# A nanobody against a fabid kinase-domain protein

The target was a serine-threonine/tyrosine-protein kinase catalytic domain-containing protein from fabids.

Target sequence, possibly a single domain: MLKINAKSDVYSYGVVLLEIITRKRPVDPSFTDGQHVIQWVRGHLKSKKDPVEILDPKLQGYPDTQIQEMLQALGISLLCTSNWADDRPTMKDMMALLREI

Starting nanobody, numbered sequentially along the chain: QVQLVESGGGLVQPGRSLRLSCAASGYTIRFRGMAWYRQAPGKQRELVASIISKELIIYADSVKGRFTISRDNGKNTVYLQMNSLKPEDTAVYYCNVVLTNYWGQGTQVTVSS

Co-folded model of the target and the binder:
């Protein structure tokens, strides 16, 4: 029946996390063709561009450890926004992962 | 106790391949960033490859196109496929859980004619 669960909440949180990381709105005016931030991020990675370019431009040039933390957060957001709910971490798992950063 | 155990190192000729494995116990790696580092004699430990998610993989410039990091969550194991090995790849290779102090003991890779 309805599978409205922590996995759906995790997806929404993943979008918020992407917004924070990229400083882009979920449907940002800078995106072409009205694409969503998830599509924009995944398209950038699929084209094999440097993942650092996805991050907030103000973070570029920061110490390597801060860049790694943001890249780890980006990785968590991609897991949270997986098209398959079973591939997503639970909300509890996601919070634990973020605390370790 | 968290334990990371590397294996698959050895002595090989230049141009050959090795596959390193890092088996984790006491720690589930499914949603974790995992990394391989290496340390050559007299040098600082350096990042070789990191798999933060299946969509976010980072390689050192010196190994791009030759090395491939991957993971098998069912076996709780991360791999490093090392192709076209060069003498400068000679080092002890370490497995690490990204942004933690969980490290393996290391496995020696020696590339020499």
């Amino acid at each position: 029946m309805l599978k409205i669960n922590a996995k759906s909440d995790v997806y929404s949180y993943g979008v918020v996390l992407l917004e924070i990381i990229t400083r882009k709105r979920p449907v940002d005016p800078s995106f072409t063709d009205g694409q969503h931030v998830i599509q924009w991020v995944r398209g950038h990675l699929k084209s094999k561009k440097d993942p650092v370019e996805i991050l907030d431009p103000k973070l570029q040039g920061y110490p390597d450890t801060q860049i790694q933390e943001m890249l780890q957060a980006l990785g968590i957001s991609l897991l949270c926004t997986s098209n398959w709910a079973d591939d997503r971490p639970t909300m509890k798992d996601m919070m634990a992962l973020l605390r370790e950063i | 106790q968290v334990q990371l155990v590397e294996s698959g190192g050895g002595l090989v000729q230049p141009g050959r391949s090795l596959r390193l494995s890092c088996a984790a116990s006491g720690y589930t790696i499914r949603f974790r960033g995992m990394a391989w580092y290496r340390q050559a004699p007299g040098k600082q430990r350096e990042l070789v490859a990191s798999i933060i998610s299946k969509e976010l993989i980072i390689y050192a410039d010196s190994v791009k196109g030759r090395f491939t990091i991957s993971r098998d969550n069912g076996k709780n194991t991360v791999y490093l496929q090392m192709n076209s090995l060069k003498p400068e790849d000679t080092a002890v290779y370490y497995c690490n859980v990204v942004l933690t102090n969980y490290w393996g003991q290391g496995t020696q890779v020696t590339v020499s004619s």

Every structure here, and every verdict on binding, came from computation rather than measurement.

## Step 1: Y27V

The binder's Y27, in CDR1, hydrogen-bonded to the target's E100. With Y27V, the modelled complex seemed more loosely bound. The variant had no reliable pose. Valine is short and lacks a hydroxyl, so losing that bond probably mattered.

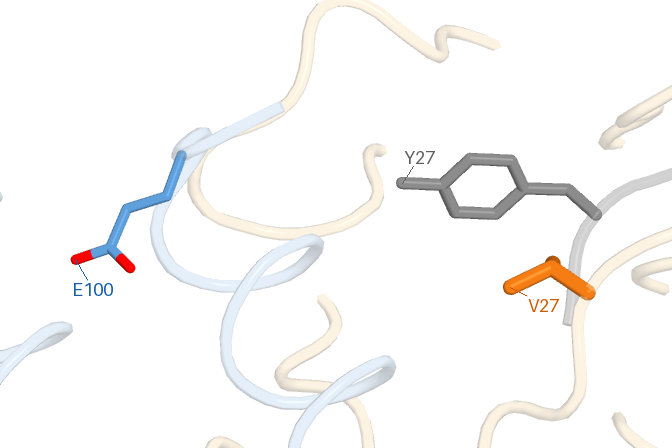
Y27V beside target E100, with the old side chain gray, the new one orange and target residues blue. Only one of the repeated predictions is pictured each time, with dashes for its possible hydrogen bonds; a bond that most other predictions lack is treated as absent in the text.

## Step 2: F31L+I52H+L56Y+L99Q

All four binder residues packed against the target: F31 (CDR1) on L79, R88, P89, D93 and L97; I52 (CDR2) on L71 and Q72; L56 (CDR2) on P51, L71 and L74; and L99 (CDR3) on E69, Q72 and I101. The set was predicted to impair binding. Its placement was uncertain, and no single swap could be blamed.

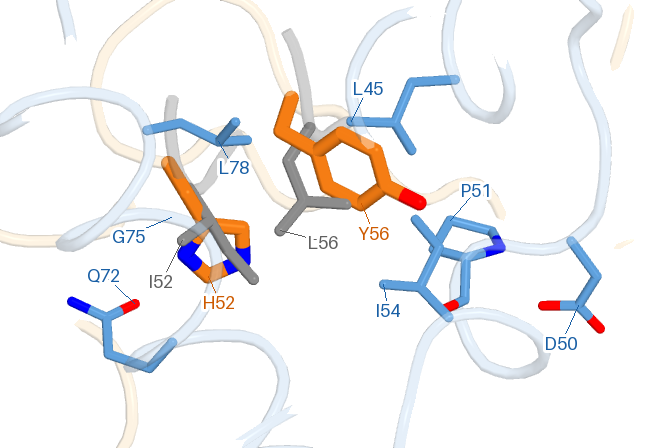
L56Y and I52H overlaid on the parent's pose, near target P51, Q72 and L78.

## Step 3: G33S+E55W+L99K

The binder's G33 (CDR1) grazed target Q72, its E55 (CDR2) formed a salt bridge with target R42, and L99 packed as before. The variant was computed to be likely looser than the parent. No dependable pose emerged. Tryptophan cannot make the salt bridge, one possible cause among these swaps.

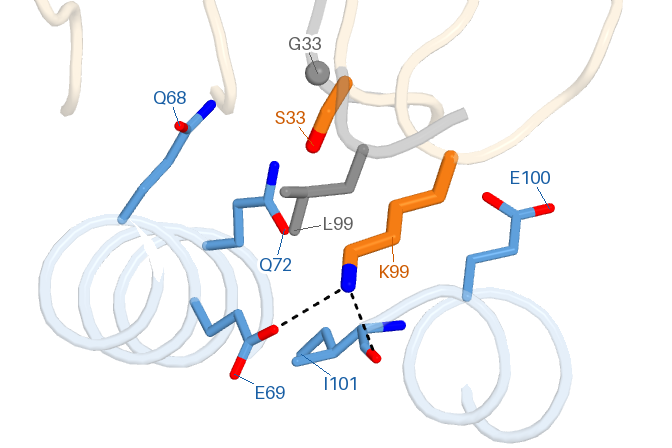
L99K and G33S near target E69, Q72 and I101.

## Step 4: K54P

The binder's K54, in CDR2, only brushed target D87. Once K54P was introduced, the predicted interaction strengthened, and this design became the parent. Proline just touched target L79, while the neighboring binder S53 gained packing on target G75. With so little direct contact, proline may have helped by restraining the loop.

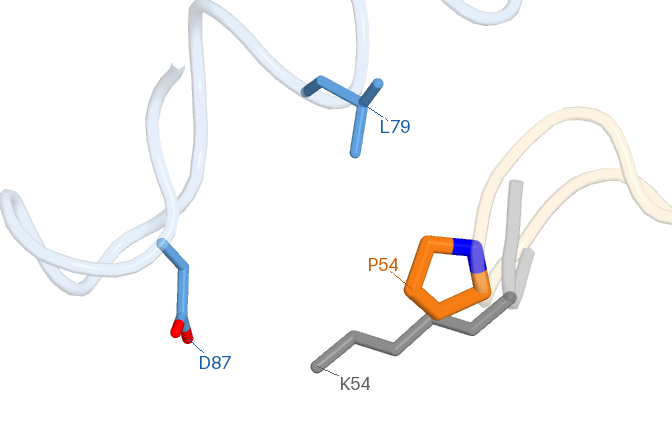
K54P with target L79 and D87.

## Step 5: R32N+I52V+L56N+V98T

The binder's R32 (CDR1) packed on target L97 and paired with E100, while its V98 (CDR3) skimmed target Q72. Binder I52 and L56 now covered target L71, Q72, P51 and L74. Modelled binding dropped sharply, leaving no trustworthy pose. Removing a charge while trimming the hydrophobic surface plausibly cost too much.

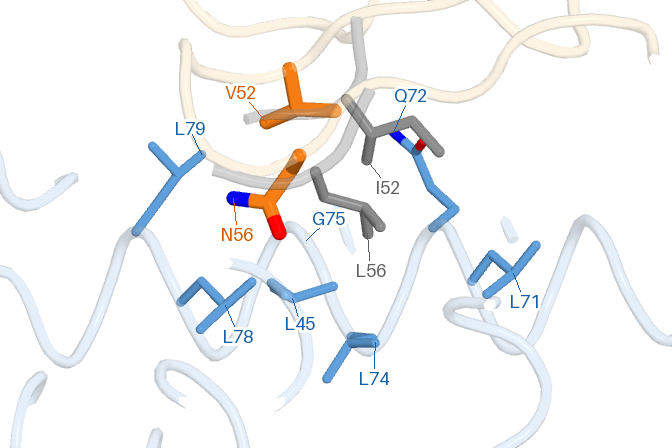
L56N and I52V overlaid on the parent's pose, near target L71, Q72 and L74.

## Step 6: R32K

Here the binder's R32, with its contacts to target L97 and E100, changed alone. The predicted effect was about neutral, and the parent was kept. Lysine preserved both the packing and the salt bridge, suggesting that either long, positive side chain served.

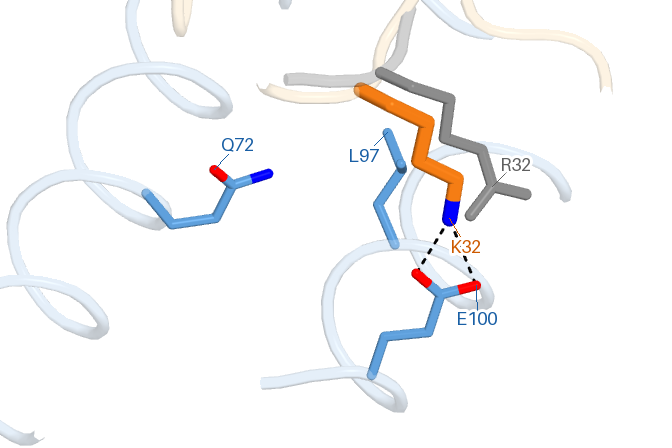
R32K with target L97 and E100.

## Step 7: F31L+I52L+E55V

In the parent, F31 lay on target R88, P89 and L97, I52 on target L71 and Q72, and E55 against target R42. With these swaps, the computed complex seemed far more loosely bound. Its geometry was unresolved. Valine erased the salt bridge and was chemically the most drastic change, though it was not tested alone.

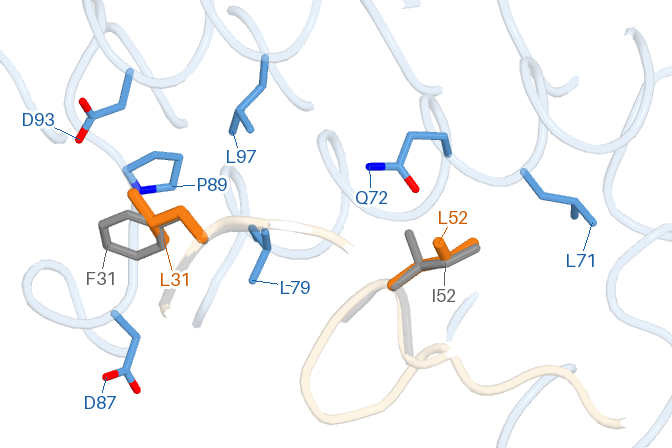
F31L and I52L overlaid on the parent's pose, near target L71, Q72, P89 and L97.

## Step 8: R30Y+G33R+S53I+L56A

The binder's R30 (CDR1) hydrogen-bonded to the backbone of target D86, and its G33 sat beside target Q72. Binder S53 packed on target G75 and L79, and L56 on P51 and L74. The combination was predicted to impair binding severely. It could not be placed reliably. Enlarging two small residues may have crowded the interface, while alanine offered little packing.

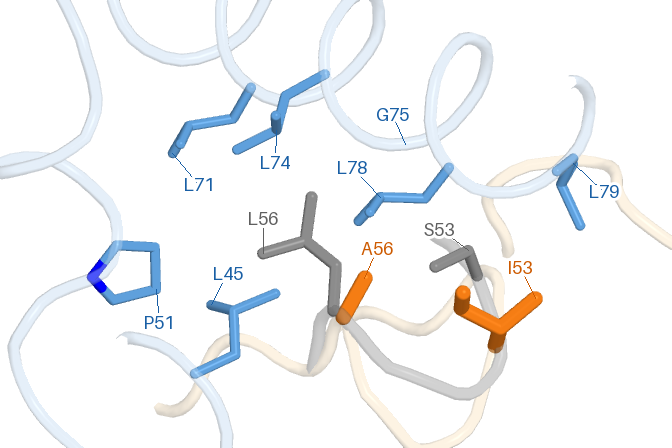
L56A and S53I overlaid on the parent's pose, near target P51, L74, G75 and L79.

## Step 9: V98L

The binder's V98 made only glancing contact with target Q72. V98L came out likely on par with the parent in the calculation and was not kept. Leucine did pack on Q72, but the extra contact apparently added little.

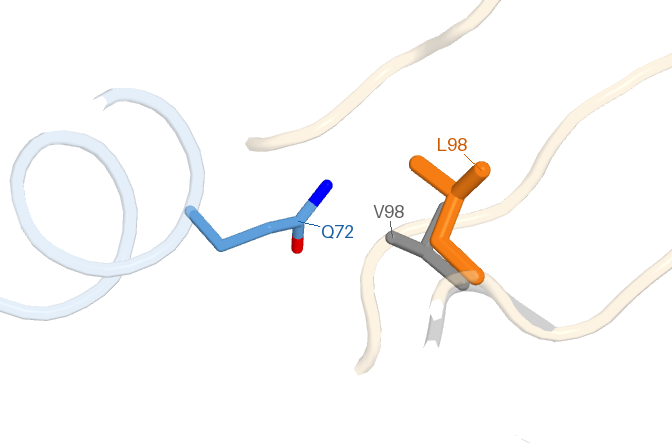
V98L beside target Q72.

## Step 10: E55K

The binder's E55 both packed against target R42 and balanced its charge. Once E55K was introduced, the predicted interaction weakened greatly. No credible pose remained. Lysine would set one positive charge against another, and this lone swap suggested that losing E55 had also hurt in steps 3 and 7.

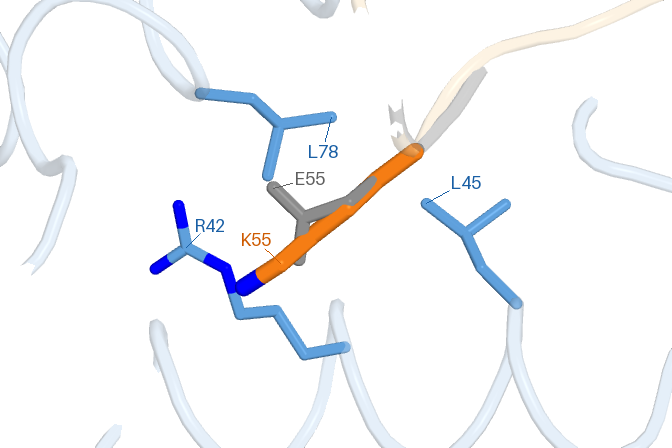
E55K overlaid on the parent's pose, near target R42, L45 and L78.

## Step 11: R30K+F31H+R32D+L99F

The binder's R30, F31 and R32 spanned target D86, R88, P89, L97 and E100, while its L99 rested on target E69, Q72 and I101. Binding fell steeply, according to the model, and the pose was indeterminate. Aspartate facing target E100 would be repulsive, although the other swaps may have contributed.

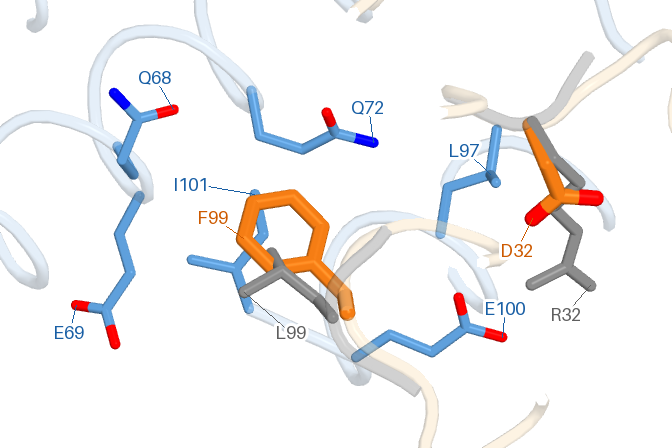
L99F and R32D overlaid on the parent's pose, near target Q72, L97, E100 and I101.

## Step 12: F31V+I58V+T100Y

The binder's F31 packed on target R88, P89 and L97, its I58 (CDR2) grazed target L71, and its T100 (CDR3) had no consistent partner. The computed effect was detrimental. Without a firm pose, I could only suspect that valine was too short to replace the ring at 31.

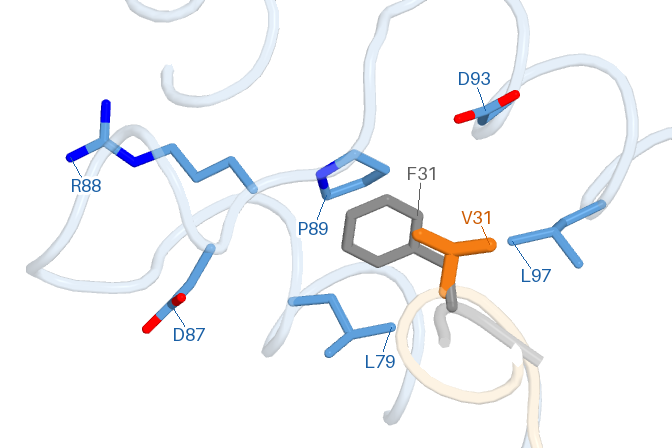
F31V near target R88, P89 and L97.

## Step 13: F31Y+G33I+I52H+V98I

Binder G33, I52 and V98 all bordered target Q72, with I52 also on L71, while binder F31 held its patch around target P89. The modelled complex seemed much more loosely bound and had no settled arrangement. Added bulk near Q72, or polar groups on hydrophobic surfaces, could have been responsible.

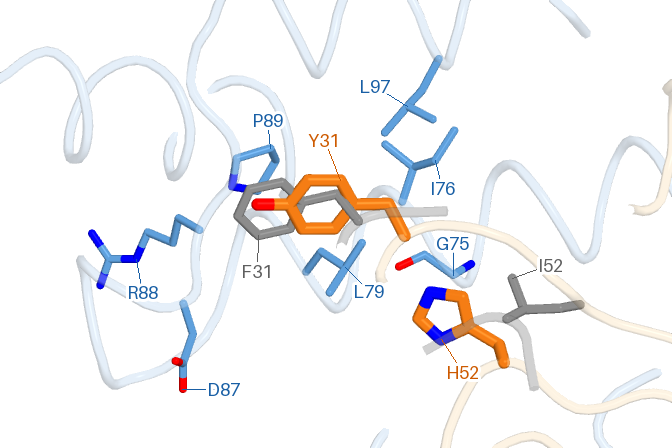
F31Y and I52H near target G75, L79, P89 and L97.

## Step 14: I58F

The binder's I58 lay just within reach of target L71. I58F was predicted to impair binding. The ring packed on target V52, I67 and L71, and binder L47 gained contacts with target D64 and Q68. However, binder R30 lost its bond to target D86, F31 left R88, and S53 left G75. The larger side chain probably shifted the nanobody, trading established contacts for less useful ones.

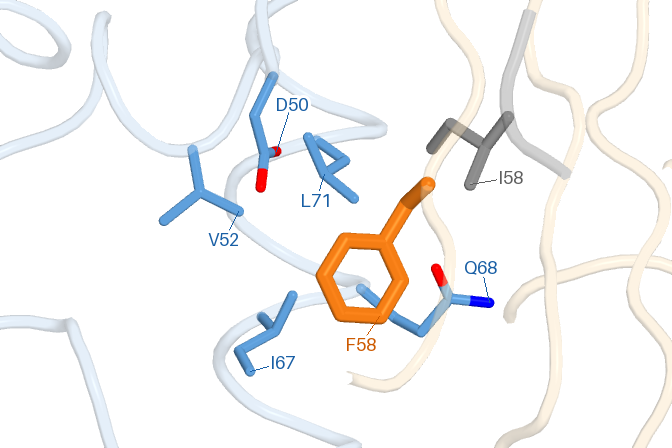
I58F with target V52, I67 and L71.

## Step 15: F31L+I52L+L99G

Binder F31 packed on target R88, P89 and L97; I52 on L71 and Q72; and L99 on E69, Q72 and I101. The variant was computed to be likely tighter and became the parent.

Binder L31 packed on target P89, D93 and L97, while L52 kept L71 and made a backbone hydrogen bond to Q72. G99 scarcely reached target E69. Binder G33 gained a backbone hydrogen bond to target Q72, Y37 met T65, and R30 exchanged D86 for a salt bridge with D93. Glycine may have let the binder settle differently, but its role was not isolated. The same leucines had appeared in step 7, casting further suspicion on E55V.

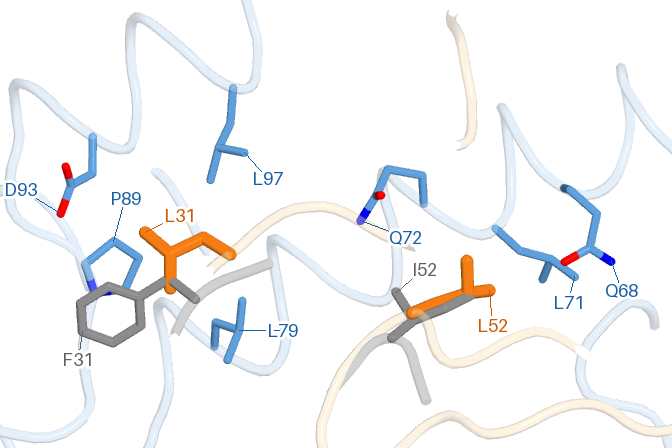
F31L and I52L with target L71, Q72, P89, D93 and L97.

## Step 16: R30Y+R32I+V98K

Binder R30 now paired with target D93, R32 packed on L97 and hydrogen-bonded to its backbone, and V98 packed on Q68 and Q72. With these swaps, the predicted interaction weakened drastically, and no convincing pose was found. Removing both arginines' polar contacts was a plausible cause.

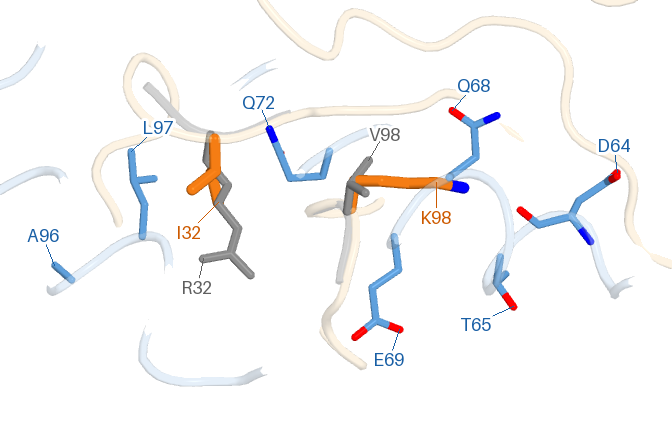
R32I and V98K overlaid on the parent's pose, near target Q68, Q72 and L97.

## Step 17: L31F+R32K+L52Y+V98L

Binder L31 lay on target P89, D93 and L97, with R32 also on L97. Binder L52 engaged target L71 and Q72, and V98 touched Q68 and Q72. Modelled binding rose, and the swaps were kept.

The restored F31 added target L79 and R88, K32 formed a salt bridge with E100, and Y52 packed on L71 and Q72; L98 only brushed Q68 and Q72. Binder R30 returned from target D93 to the D86 backbone, while binder Y37 and L47 lost contacts with target T65 and D64. R32K and V98L had each been about neutral on an earlier parent, so the aromatic rings were the likelier, though unproven, contributors.

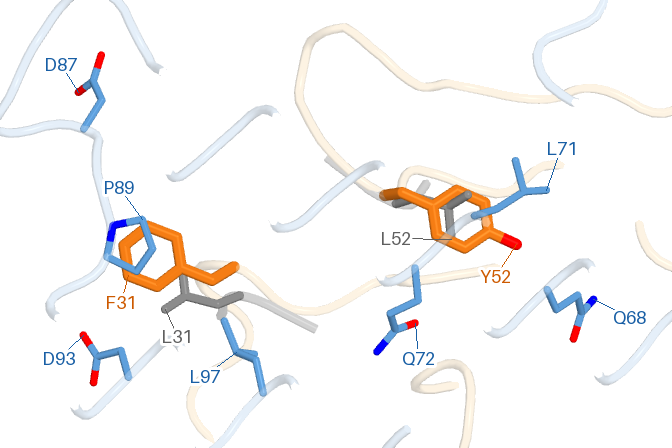
L31F and L52Y with target L71, Q72, P89, D93 and L97.

## What this target wants

The best design came from step 17 and carried R32K+I52Y+K54P+V98L+L99G relative to the start. It was predicted to bind far better, with a confidently modelled interface.

Final sequence: QVQLVESGGGLVQPGRSLRLSCAASGYTIRFKGMAWYRQAPGKQRELVASIYSPELIIYADSVKGRFTISRDNGKNTVYLQMNSLKPEDTAVYYCNVLGTNYWGQGTQVTVSS

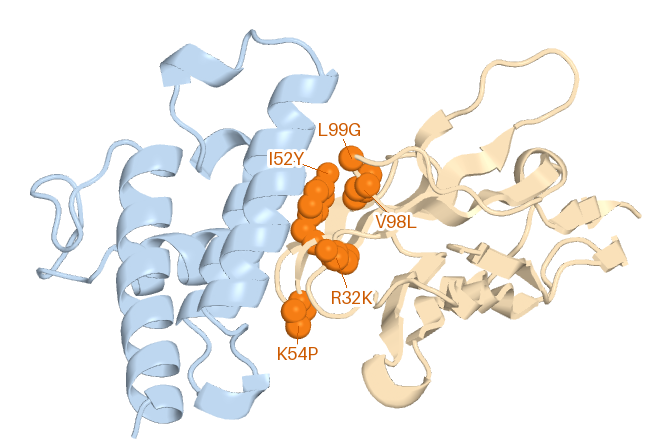
The final complex, with the target pale blue, the binder pale orange and side chains differing from the start as orange spheres.

The predictions favored a hydrophobic center flanked by polar anchors. Binder F31 covered target L79, R88, P89, D93 and L97, Y52 lay on L71 and Q72, and L56 met P51, L74 and L78. Leucine was also accommodated at binder positions 31 and 52. Small S53 fitted against target G75 and L79, with proline favored beside it at 54.

For the anchors, the predictions favored glutamate at binder 55 facing target R42, and tyrosine at 27 and lysine or arginine at 32 facing target E100. Binder R30, reaching the target's D86 backbone, was present in every improved design. In CDR3, position 98 accepted valine or leucine, and 99 needed no large side chain.

The predictions argued against reversing the charge at binder 55, and against valine at 27 or phenylalanine at 58. Enlarging G33 or replacing L56 also accompanied poorer predicted binding, but only alongside other swaps, so those warnings were less certain.